Biochemist: A glycine sits in a loop right after an aspartate, at a site on mannose-6-phosphate isomerase from Rhizobium. That enzyme is our target, and the binder is an antibody Fv.

The target sequence is: MLDIGDSHVVKHIVVNPGKRLSLQYHNHRSERWTAVSGHGIAEIDGTEHALQLGHTVDIPLKATHRVSCTGDKPLVFIEIQYGELLDENDIIRLSDDYNRV

The starting heavy (HC) and light (LC) chains are: VH: EVQLQESGPSLVKPSQTLSLTCSVTGDSVTRAYRSWIRKFPGNKLEYMGYINYFGDTYYHPSLKSRISITRDTSKNQYYLQLNSVTTEDTATYYCARGLLDYWGQGTSVTVSS VL: DIVLTQSPATLSVTPGDSVSLSCRASQSVDTALHWYQQKSHESPRLLIKYADILESGIPSRFSGSGSGTDFTLSINSVETEDFGMYFCQQLRELPWTFGGGTKLEIK

The predicted pose of the binder on its target:
Amino acid sequence: MLDIGDSHVVKHIVVNPGKRLSLQYHNHRSERWTAVSGHGIAEIDGTEHALQLGHTVDIPLKATHRVSCTGDKPLVFIEIQYGELLDENDIIRLSDDYNRV
Amino acid sequence: EVQLQESGPSLVKPSQTLSLTCSVTGDSVTRAYRSWIRKFPGNKLEYMGYINYFGDTYYHPSLKSRISITRDTSKNQYYLQLNSVTTEDTATYYCARGLLDYWGQGTSVTVSS
Amino acid sequence: DIVLTQSPATLSVTPGDSVSLSCRASQSVDTALHWYQQKSHESPRLLIKYADILESGIPSRFSGSGSGTDFTLSINSVETEDFGMYFCQQLRELPWTFGGGTKLEIK
């Protein structure tokens, strides 16, 4: 599911109905998300963007982001990571309004 | 082009409820976090709270017992209600969106008998 | 709540001077710190995101630096339009908090 090269990381991400990922940003990388099935919302710097088949969103360096599944089927998207440091520990998780922290 | 405009009374009596409207143009009210911030005399800024695109709210703990933030998607507006105001609520009130990258012009509210 | 302390409270300069404004957090906010400018009779304007990302449309004479608890806004060669109030804001945790501001004024 992962592809790792010198200048990129590729992940296959599944978000089940009613679920969302933690609110976060990265100090050293950008991301691009391309939806391949399902329906969701990409929150980027506090604005929301539709994420469903045929949609691609860009997560600029340091932009706060989160994804939520809004449909009855899983949201599936491809995440491409690129930047000066591609390290899984480069994650700053933010507090938010939800009760699942 | 995104624009936010506050409206409401400029004078409110103590113990009454302050009600403000933020009218949003160029953007759907549900497409971003929608915040209220106030600036007291003396340049102190206080983040009051938000409503997000799912309708979830956050309120500053010191205001939680008397604040309400709501929206009306058909009018593309969101609202601040602050109950039981005192002279200490005299401030300029701003609406803002997202991670506070766009702010309205602000509306001055005086609480006085 | 995370307290942000800005210094100095007032900074008097001549146009053309270069200046640095300080913001110190009571606990680490990592890089989750924004800077705003507010001129008289205007709303705040976002200048710097996440400590060092220049907001689109902001002149390149503005820059930011720092992480953790100590942050700096720098203005290289102050212009007359730069006079006003500058605020820092942390977004690491709720409630989001602002510094008390630094007034940049003409000498």

Structural biologist: That glycine is Gly46. Antibody residues carry HC or LC and are numbered sequentially along each chain; the others are the target's. Every structure and binding effect here is inferred by computation, not observed. Each mutant is compared with the parent, the best design so far, and replaces it only if predicted to be better.

Biochemist: LC Leu91, in CDR-L3, just grazes the target's Leu94. Would valine in its place tighten or loosen the grip?

Structural biologist: Loosen it, by prediction. Valine grazes the same residue, but LC Asp30 loses a hydrogen bond to Asn27, and LC Tyr50 leaves Ala63. The effect may be indirect, since the local contact explains little.

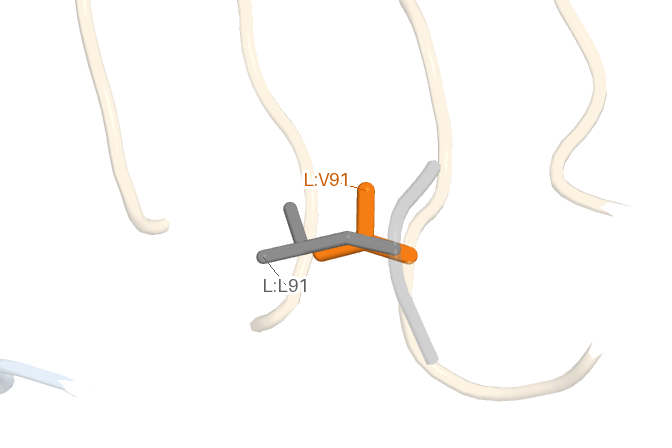
Valine in place of LC Leu91, with the old side chain gray and the new orange; target residues, blue in these close-ups, are too distant to appear here. Throughout, dashed lines are the polar contacts of just the one model drawn; only those that persist from model to model count as bonds in the text.

Biochemist: HC Leu99, in CDR-H3, rests against Asp45 and Gly46. Is histidine there good or bad for binding?

Structural biologist: Bad, as modelled. Histidine touches Asp45 and Thr64 but gives up Gly46, and hydrogen bonds to Asp97 and Asn27 disappear elsewhere. A flat, polar ring probably fits this loop less well than leucine.

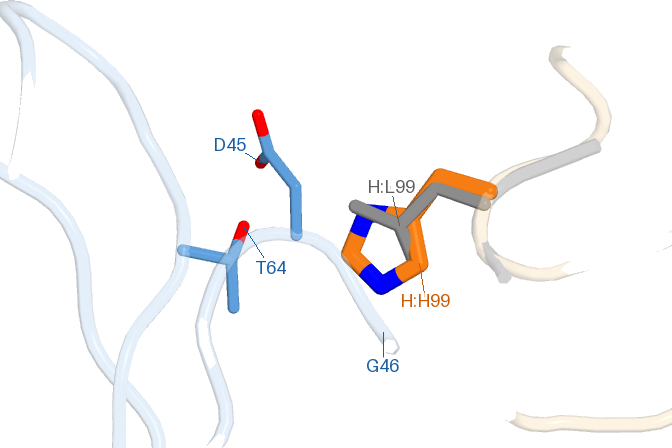
Histidine in place of HC Leu99, with Asp45, Gly46 and Thr64.

Biochemist: HC Tyr53 lies against Ile41, Glu43 and Glu48 and hydrogen-bonds to Glu43. LC Thr31 hydrogen-bonds to Tyr25 and Asn27. How would proline in place of HC Tyr53, with valine in place of LC Thr31, change engagement?

Structural biologist: It sharply weakens predicted engagement, and no reliable pose emerges. Proline constrains the backbone and valine lacks threonine's hydroxyl, so either could be responsible.

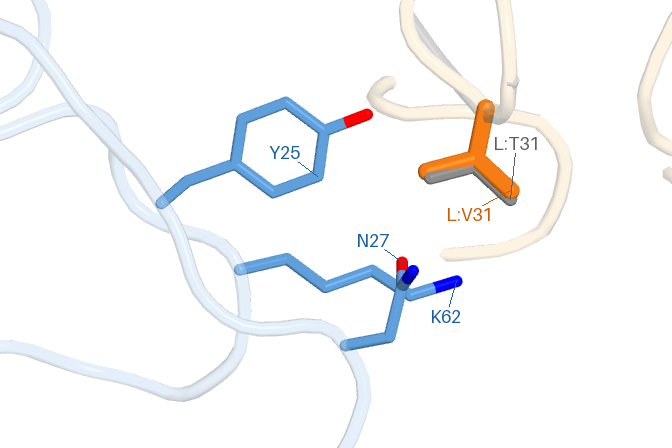
Valine in place of LC Thr31, laid onto the parent's pose, with Tyr25, Asn27 and Lys62.

Biochemist: HC Thr57, in CDR-H2, brushes Asp97. Would valine there tighten or loosen the grip?

Structural biologist: Neither, the prediction suggests. Valine makes no consistent contact with the target, so the threonine hydroxyl seems to contribute little.

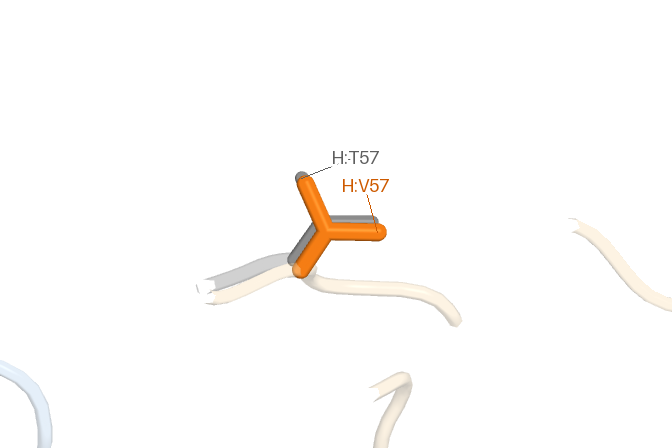
Valine in place of HC Thr57, with no target residue near enough to draw.

Biochemist: HC Gly98, in CDR-H3, skims Asp45 and Gly46. Good or bad for binding: arginine in its place?

Structural biologist: Very bad in the prediction, which finds no trustworthy pose. A positive charge near Asp45 sounds attractive, but there is probably no room for so long a side chain.

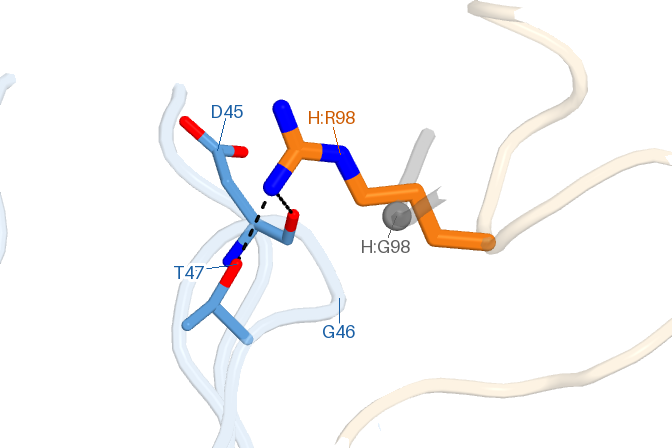
Arginine in place of HC Gly98, with Asp45, Gly46 and Thr47.

Biochemist: HC Thr30, in CDR-H1, makes glancing contact with Glu48. How would tyrosine there change engagement?

Structural biologist: It leaves computed engagement about the same. The ring hardly reaches Glu48 either, suggesting a peripheral position. Contacts with Ser68 and Ser95 drop out elsewhere at no evident cost.

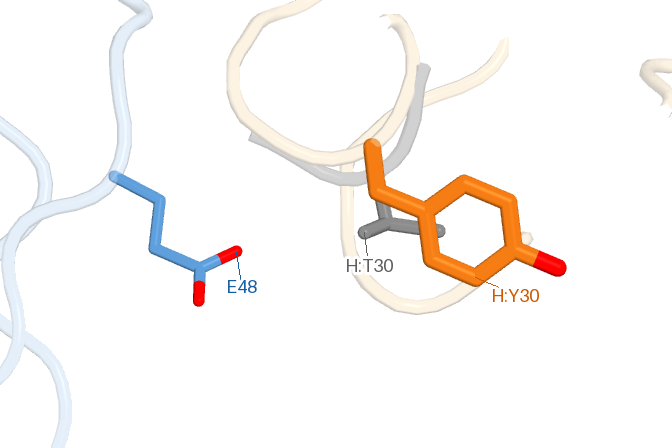
Tyrosine in place of HC Thr30, with Glu48.

Biochemist: Back to HC Gly98 and its faint contact with Asp45 and Gly46. Would alanine tighten or loosen the grip?

Structural biologist: Tighten it, by prediction, so this mutant becomes the parent. The methyl group settles against Gly46, although hydrogen bonds to Asp97 and Ser95 are lost elsewhere. Because the target's glycine has no side chain, a small group can approach its backbone closely, and alanine likely fills that gap.

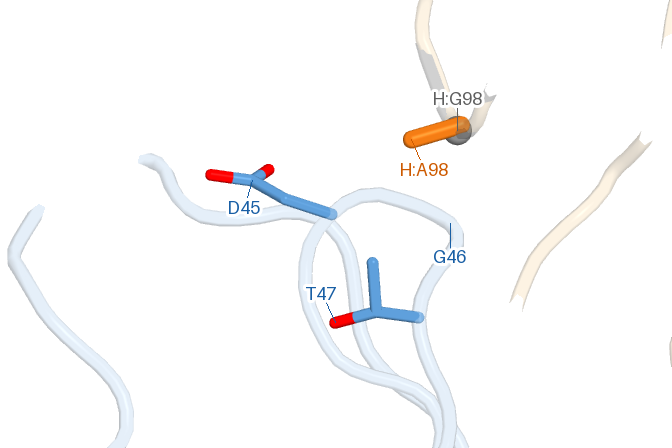
Alanine in place of HC Gly98, with Asp45, Gly46 and Thr47.

Biochemist: In this parent, HC Asp56 only brushes Arg20, and HC Thr57 has no lasting contact. Good or bad: glutamate in place of HC Asp56, with phenylalanine in place of HC Thr57?

Structural biologist: Good, as modelled, and both are carried forward. Glutamate forms a salt bridge with Arg20 and lies against Tyr98. Phenylalanine meets Asn99 and hydrogen-bonds to it through its own backbone, while LC Leu94 gains contact with Asp97. The interface apparently spreads along the target's C-terminal loop, but I cannot divide the credit.

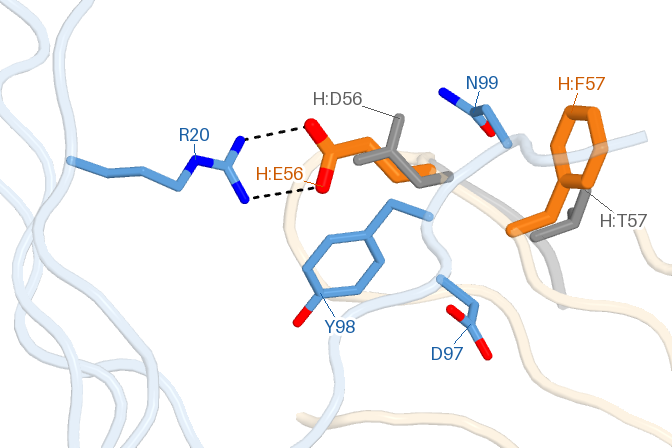
Glutamate in place of HC Asp56 and phenylalanine in place of HC Thr57, with Arg20, Asp97, Tyr98 and Asn99.

Biochemist: HC Tyr53 still covers Ile41, Glu43 and Glu48, with its hydrogen bond to Glu43. How would lysine there change engagement?

Structural biologist: Predicted engagement is essentially unchanged, so tyrosine stays. Lysine keeps Ile41 and Glu48 but loses Glu43, and neighboring HC Phe54 slips off Arg20 and Ser68. Its positive charge near two glutamates may offset those losses.

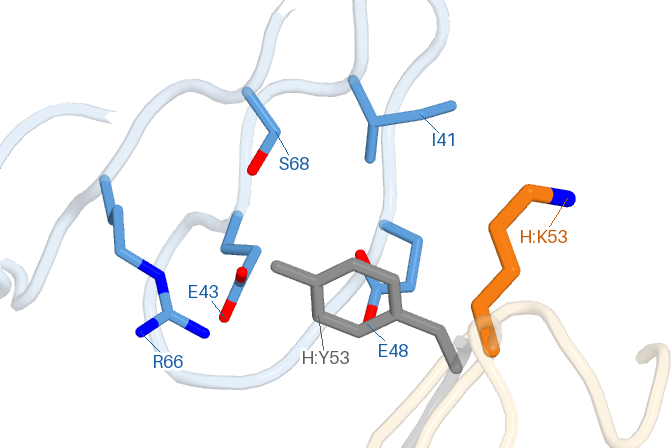
Lysine in place of HC Tyr53, with Ile41, Glu43 and Glu48.

Biochemist: LC Thr31 hydrogen-bonds to Tyr25 and Asn27, and LC Leu91 grazes Thr64 and Leu94. Would tryptophan in place of LC Thr31, with glutamate in place of LC Leu91, tighten or loosen the grip?

Structural biologist: Loosen it greatly, by prediction, with no dependable pose left. Tryptophan may crowd a snug polar site, or glutamate may bury an unpaired charge. The pair cannot tell us which.

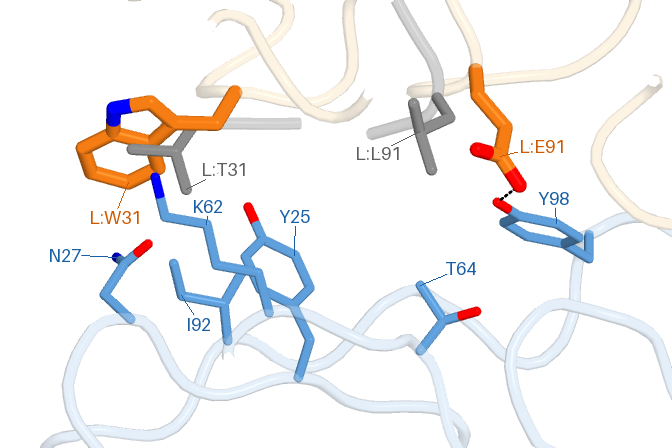
Tryptophan in place of LC Thr31 and glutamate in place of LC Leu91, with Tyr25, Asn27, Thr64 and Ile92.

Biochemist: HC Tyr33 hydrogen-bonds to Glu43, Arg66 and Tyr98, and pairs backbones with Gly46. LC Arg92 rests on Ile92 and hydrogen-bonds to the Arg93 backbone. Good or bad: leucine in place of HC Tyr33, with glutamine in place of LC Arg92?

Structural biologist: Bad, as computed. Leucine keeps only the backbone bond to Gly46, and HC Tyr53 shifts toward Gly46 and Thr47, losing its own bond to Glu43. Glutamine holds Arg93 and adds a backbone bond to Ser95, but leaves Ile92. I suspect the lost tyrosine network, though neither substitution is isolated.

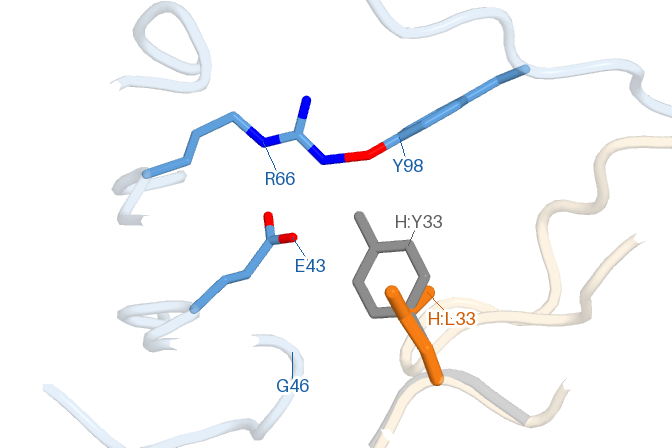
Leucine in place of HC Tyr33, with Glu43, Gly46, Arg66 and Tyr98.

Biochemist: HC Glu56 pairs with Arg20 and touches Tyr98, while LC Arg92 contacts Ile92 and Arg93. How would aspartate in place of HC Glu56, with phenylalanine in place of LC Arg92, change engagement?

Structural biologist: It weakens modelled engagement. Aspartate manages the salt bridge too, but no longer reaches Tyr98. Phenylalanine keeps Ile92 yet cannot donate a side-chain hydrogen bond to Arg93. Either loss could matter, and a new bond from LC Asp30 to Tyr25 evidently doesn't compensate.

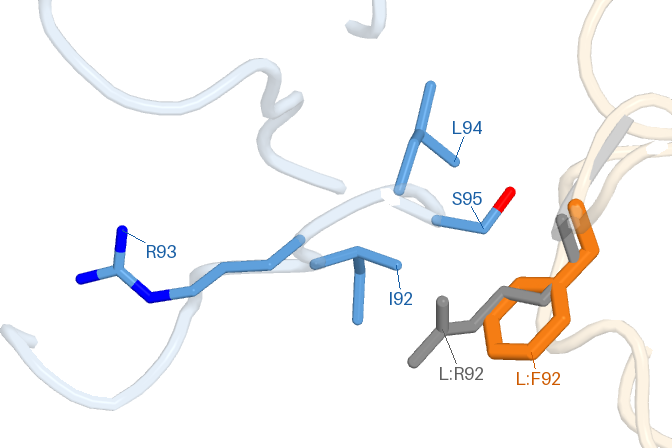
Phenylalanine in place of LC Arg92, with Ile92, Arg93, Leu94 and Ser95.

Biochemist: HC Arg31 lies against Glu48, and their backbones hydrogen-bond. Would leucine there tighten or loosen the grip?

Structural biologist: Probably neither, going by the prediction. Leucine preserves both contacts, although HC Phe54 loses touch with Arg20. The backbone pairing seems to matter more than the charge.

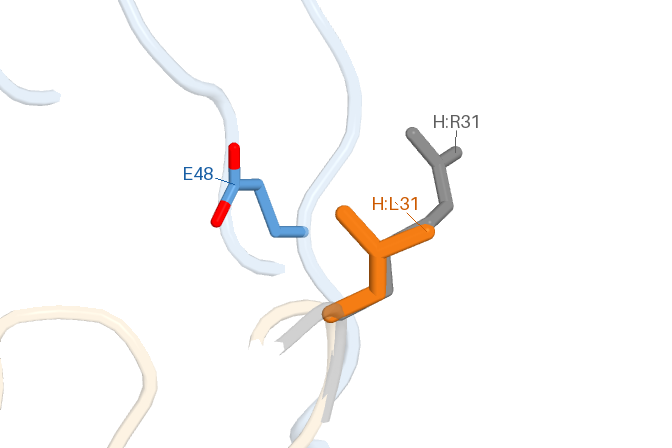
Leucine in place of HC Arg31, with Glu48.

Biochemist: Consider HC Tyr53 again, over Ile41, Glu43 and Glu48. Is glutamate there good or bad for binding?

Structural biologist: Bad, in the model. It still touches Glu48, but loses Ile41 and the hydrogen bond, and puts a negative charge near both target glutamates. Since lysine is tolerated, repulsion is a likely cause.

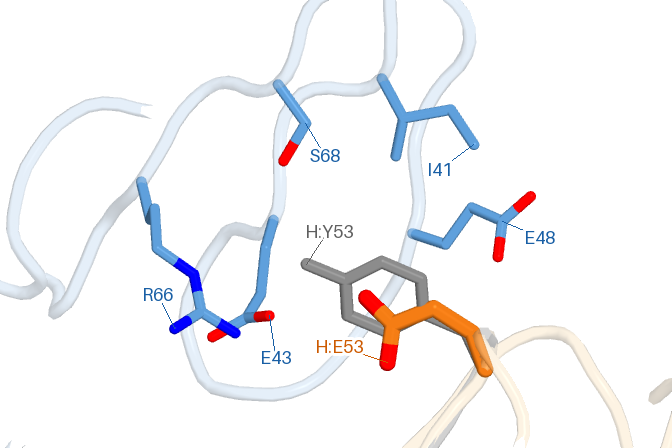
Glutamate in place of HC Tyr53, with Ile41, Glu43 and Glu48.

Biochemist: LC Tyr50, in CDR-L2, contacts Tyr25, Lys62 and Ala63, and hydrogen-bonds to Asp45, Thr64 and, through its backbone, Lys62. How would isoleucine there change engagement?

Structural biologist: It strengthens predicted engagement, giving us a new parent. Isoleucine keeps Tyr25 and Lys62, including the backbone bond, but gives up the rest. Meanwhile HC Leu99 reaches Thr64, and HC Lys64 hydrogen-bonds to the Val101 backbone. Perhaps the smaller side chain lets the heavy chain settle closer. Buried hydrogen bonds can also cost as much in displaced water as they repay.

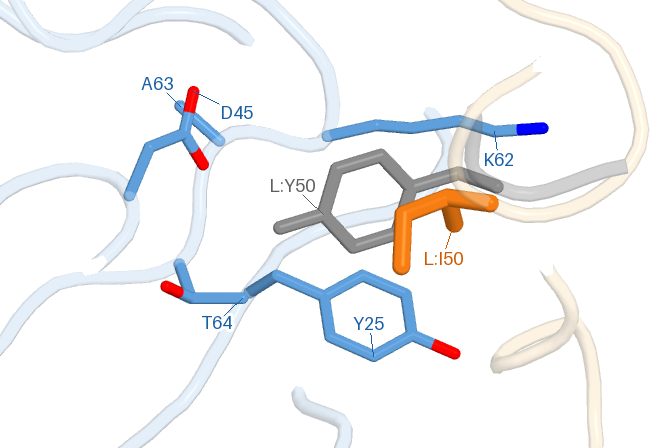
Isoleucine in place of LC Tyr50, with Tyr25, Asp45, Lys62, Ala63 and Thr64.

Biochemist: HC Ala32 sits against Thr47, and HC Phe57 makes backbone hydrogen bonds with Asn99. Would leucine in place of HC Ala32, with serine in place of HC Phe57, tighten or loosen the grip?

Structural biologist: Loosen it considerably, as computed. Leucine lands on Gly46 instead, and serine has no stable contact. HC Arg31 loses its backbone bond to Glu48, and HC Tyr33 moves from Glu43 toward Arg66 and Asp97. The leucine may pry CDR-H1 out of position, but losing Asn99 could also contribute.

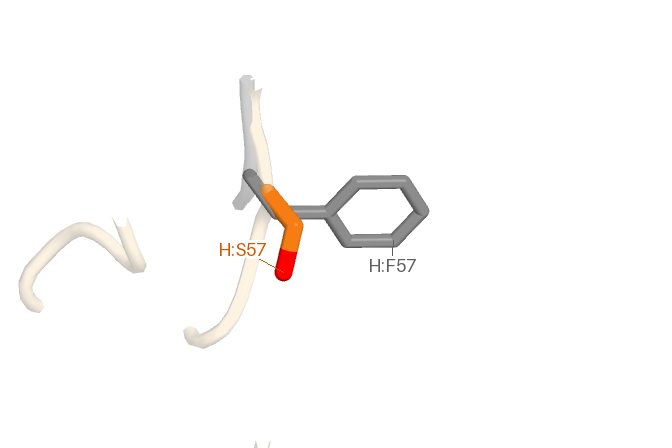
Serine in place of HC Phe57, with the parent laid onto the new pose and no target residue near enough to draw.

Biochemist: HC Ala98 rests against Gly46. Good or bad: asparagine in its place?

Structural biologist: Bad, by prediction. Asparagine touches Asp45 and Gly46 and hydrogen-bonds to Thr47. However, HC Ala32 loses Thr47, HC Tyr33 loses its backbone bond to Gly46, and HC Glu56 leaves Tyr98. Together with arginine, this suggests space for a methyl group and little more.

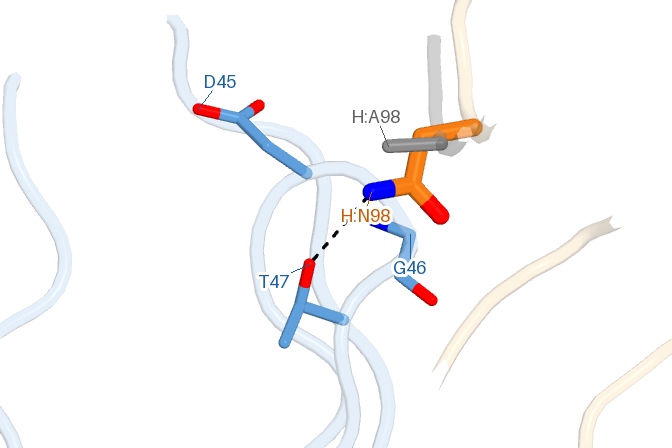
Asparagine in place of HC Ala98, with Asp45, Gly46 and Thr47.

Biochemist: Which design comes out best overall?

Structural biologist: The one carrying HC Glu56, HC Phe57, HC Ala98 and LC Ile50. It is predicted to bind far better than the start, with a confidently modelled interface.

Its sequences are: VH: EVQLQESGPSLVKPSQTLSLTCSVTGDSVTRAYRSWIRKFPGNKLEYMGYINYFGEFYYHPSLKSRISITRDTSKNQYYLQLNSVTTEDTATYYCARALLDYWGQGTSVTVSS VL: DIVLTQSPATLSVTPGDSVSLSCRASQSVDTALHWYQQKSHESPRLLIKIADILESGIPSRFSGSGSGTDFTLSINSVETEDFGMYFCQQLRELPWTFGGGTKLEIK

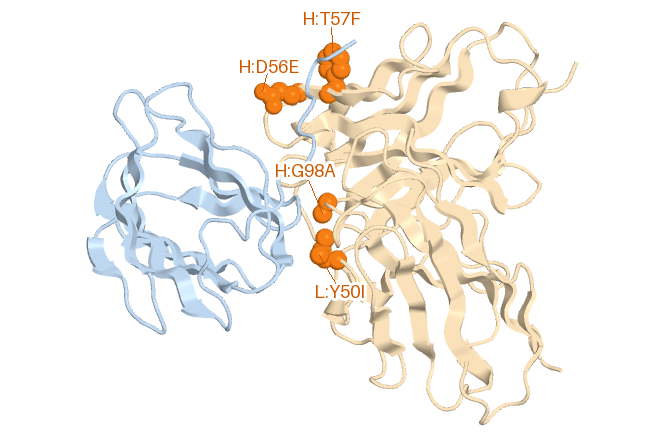
The whole final complex, with the target pale blue, the binder pale orange and the side chains that differ from the start as orange spheres.

Biochemist: So what does this target want from a binder?

Structural biologist: The predictions favor a close fit around Asp45, Gly46 and Thr47, with alanine at HC 98, leucine at HC 99 and probably a small residue at HC 32. Beside them, HC Tyr33 hydrogen-bonds to Glu43 and Arg66, while HC 31 supplies backbone pairing with Glu48. The acidic patch by HC 53 accepts tyrosine or lysine.

They also favor glutamate at HC 56 together with phenylalanine at HC 57, reaching Arg20, Tyr98 and Asn99. On the light chain, they prefer isoleucine to tyrosine at LC 50, against Tyr25 and Lys62, and leucine to valine at LC 91. LC Thr31, by Tyr25 and Asn27, and LC Arg92, by Ile92 and Arg93, look worth keeping, though like HC Tyr33 they change only in paired substitutions.

The predictions argue against a negative charge facing Glu43 and Glu48, and against crowding the Gly46 loop, even to gain a hydrogen bond.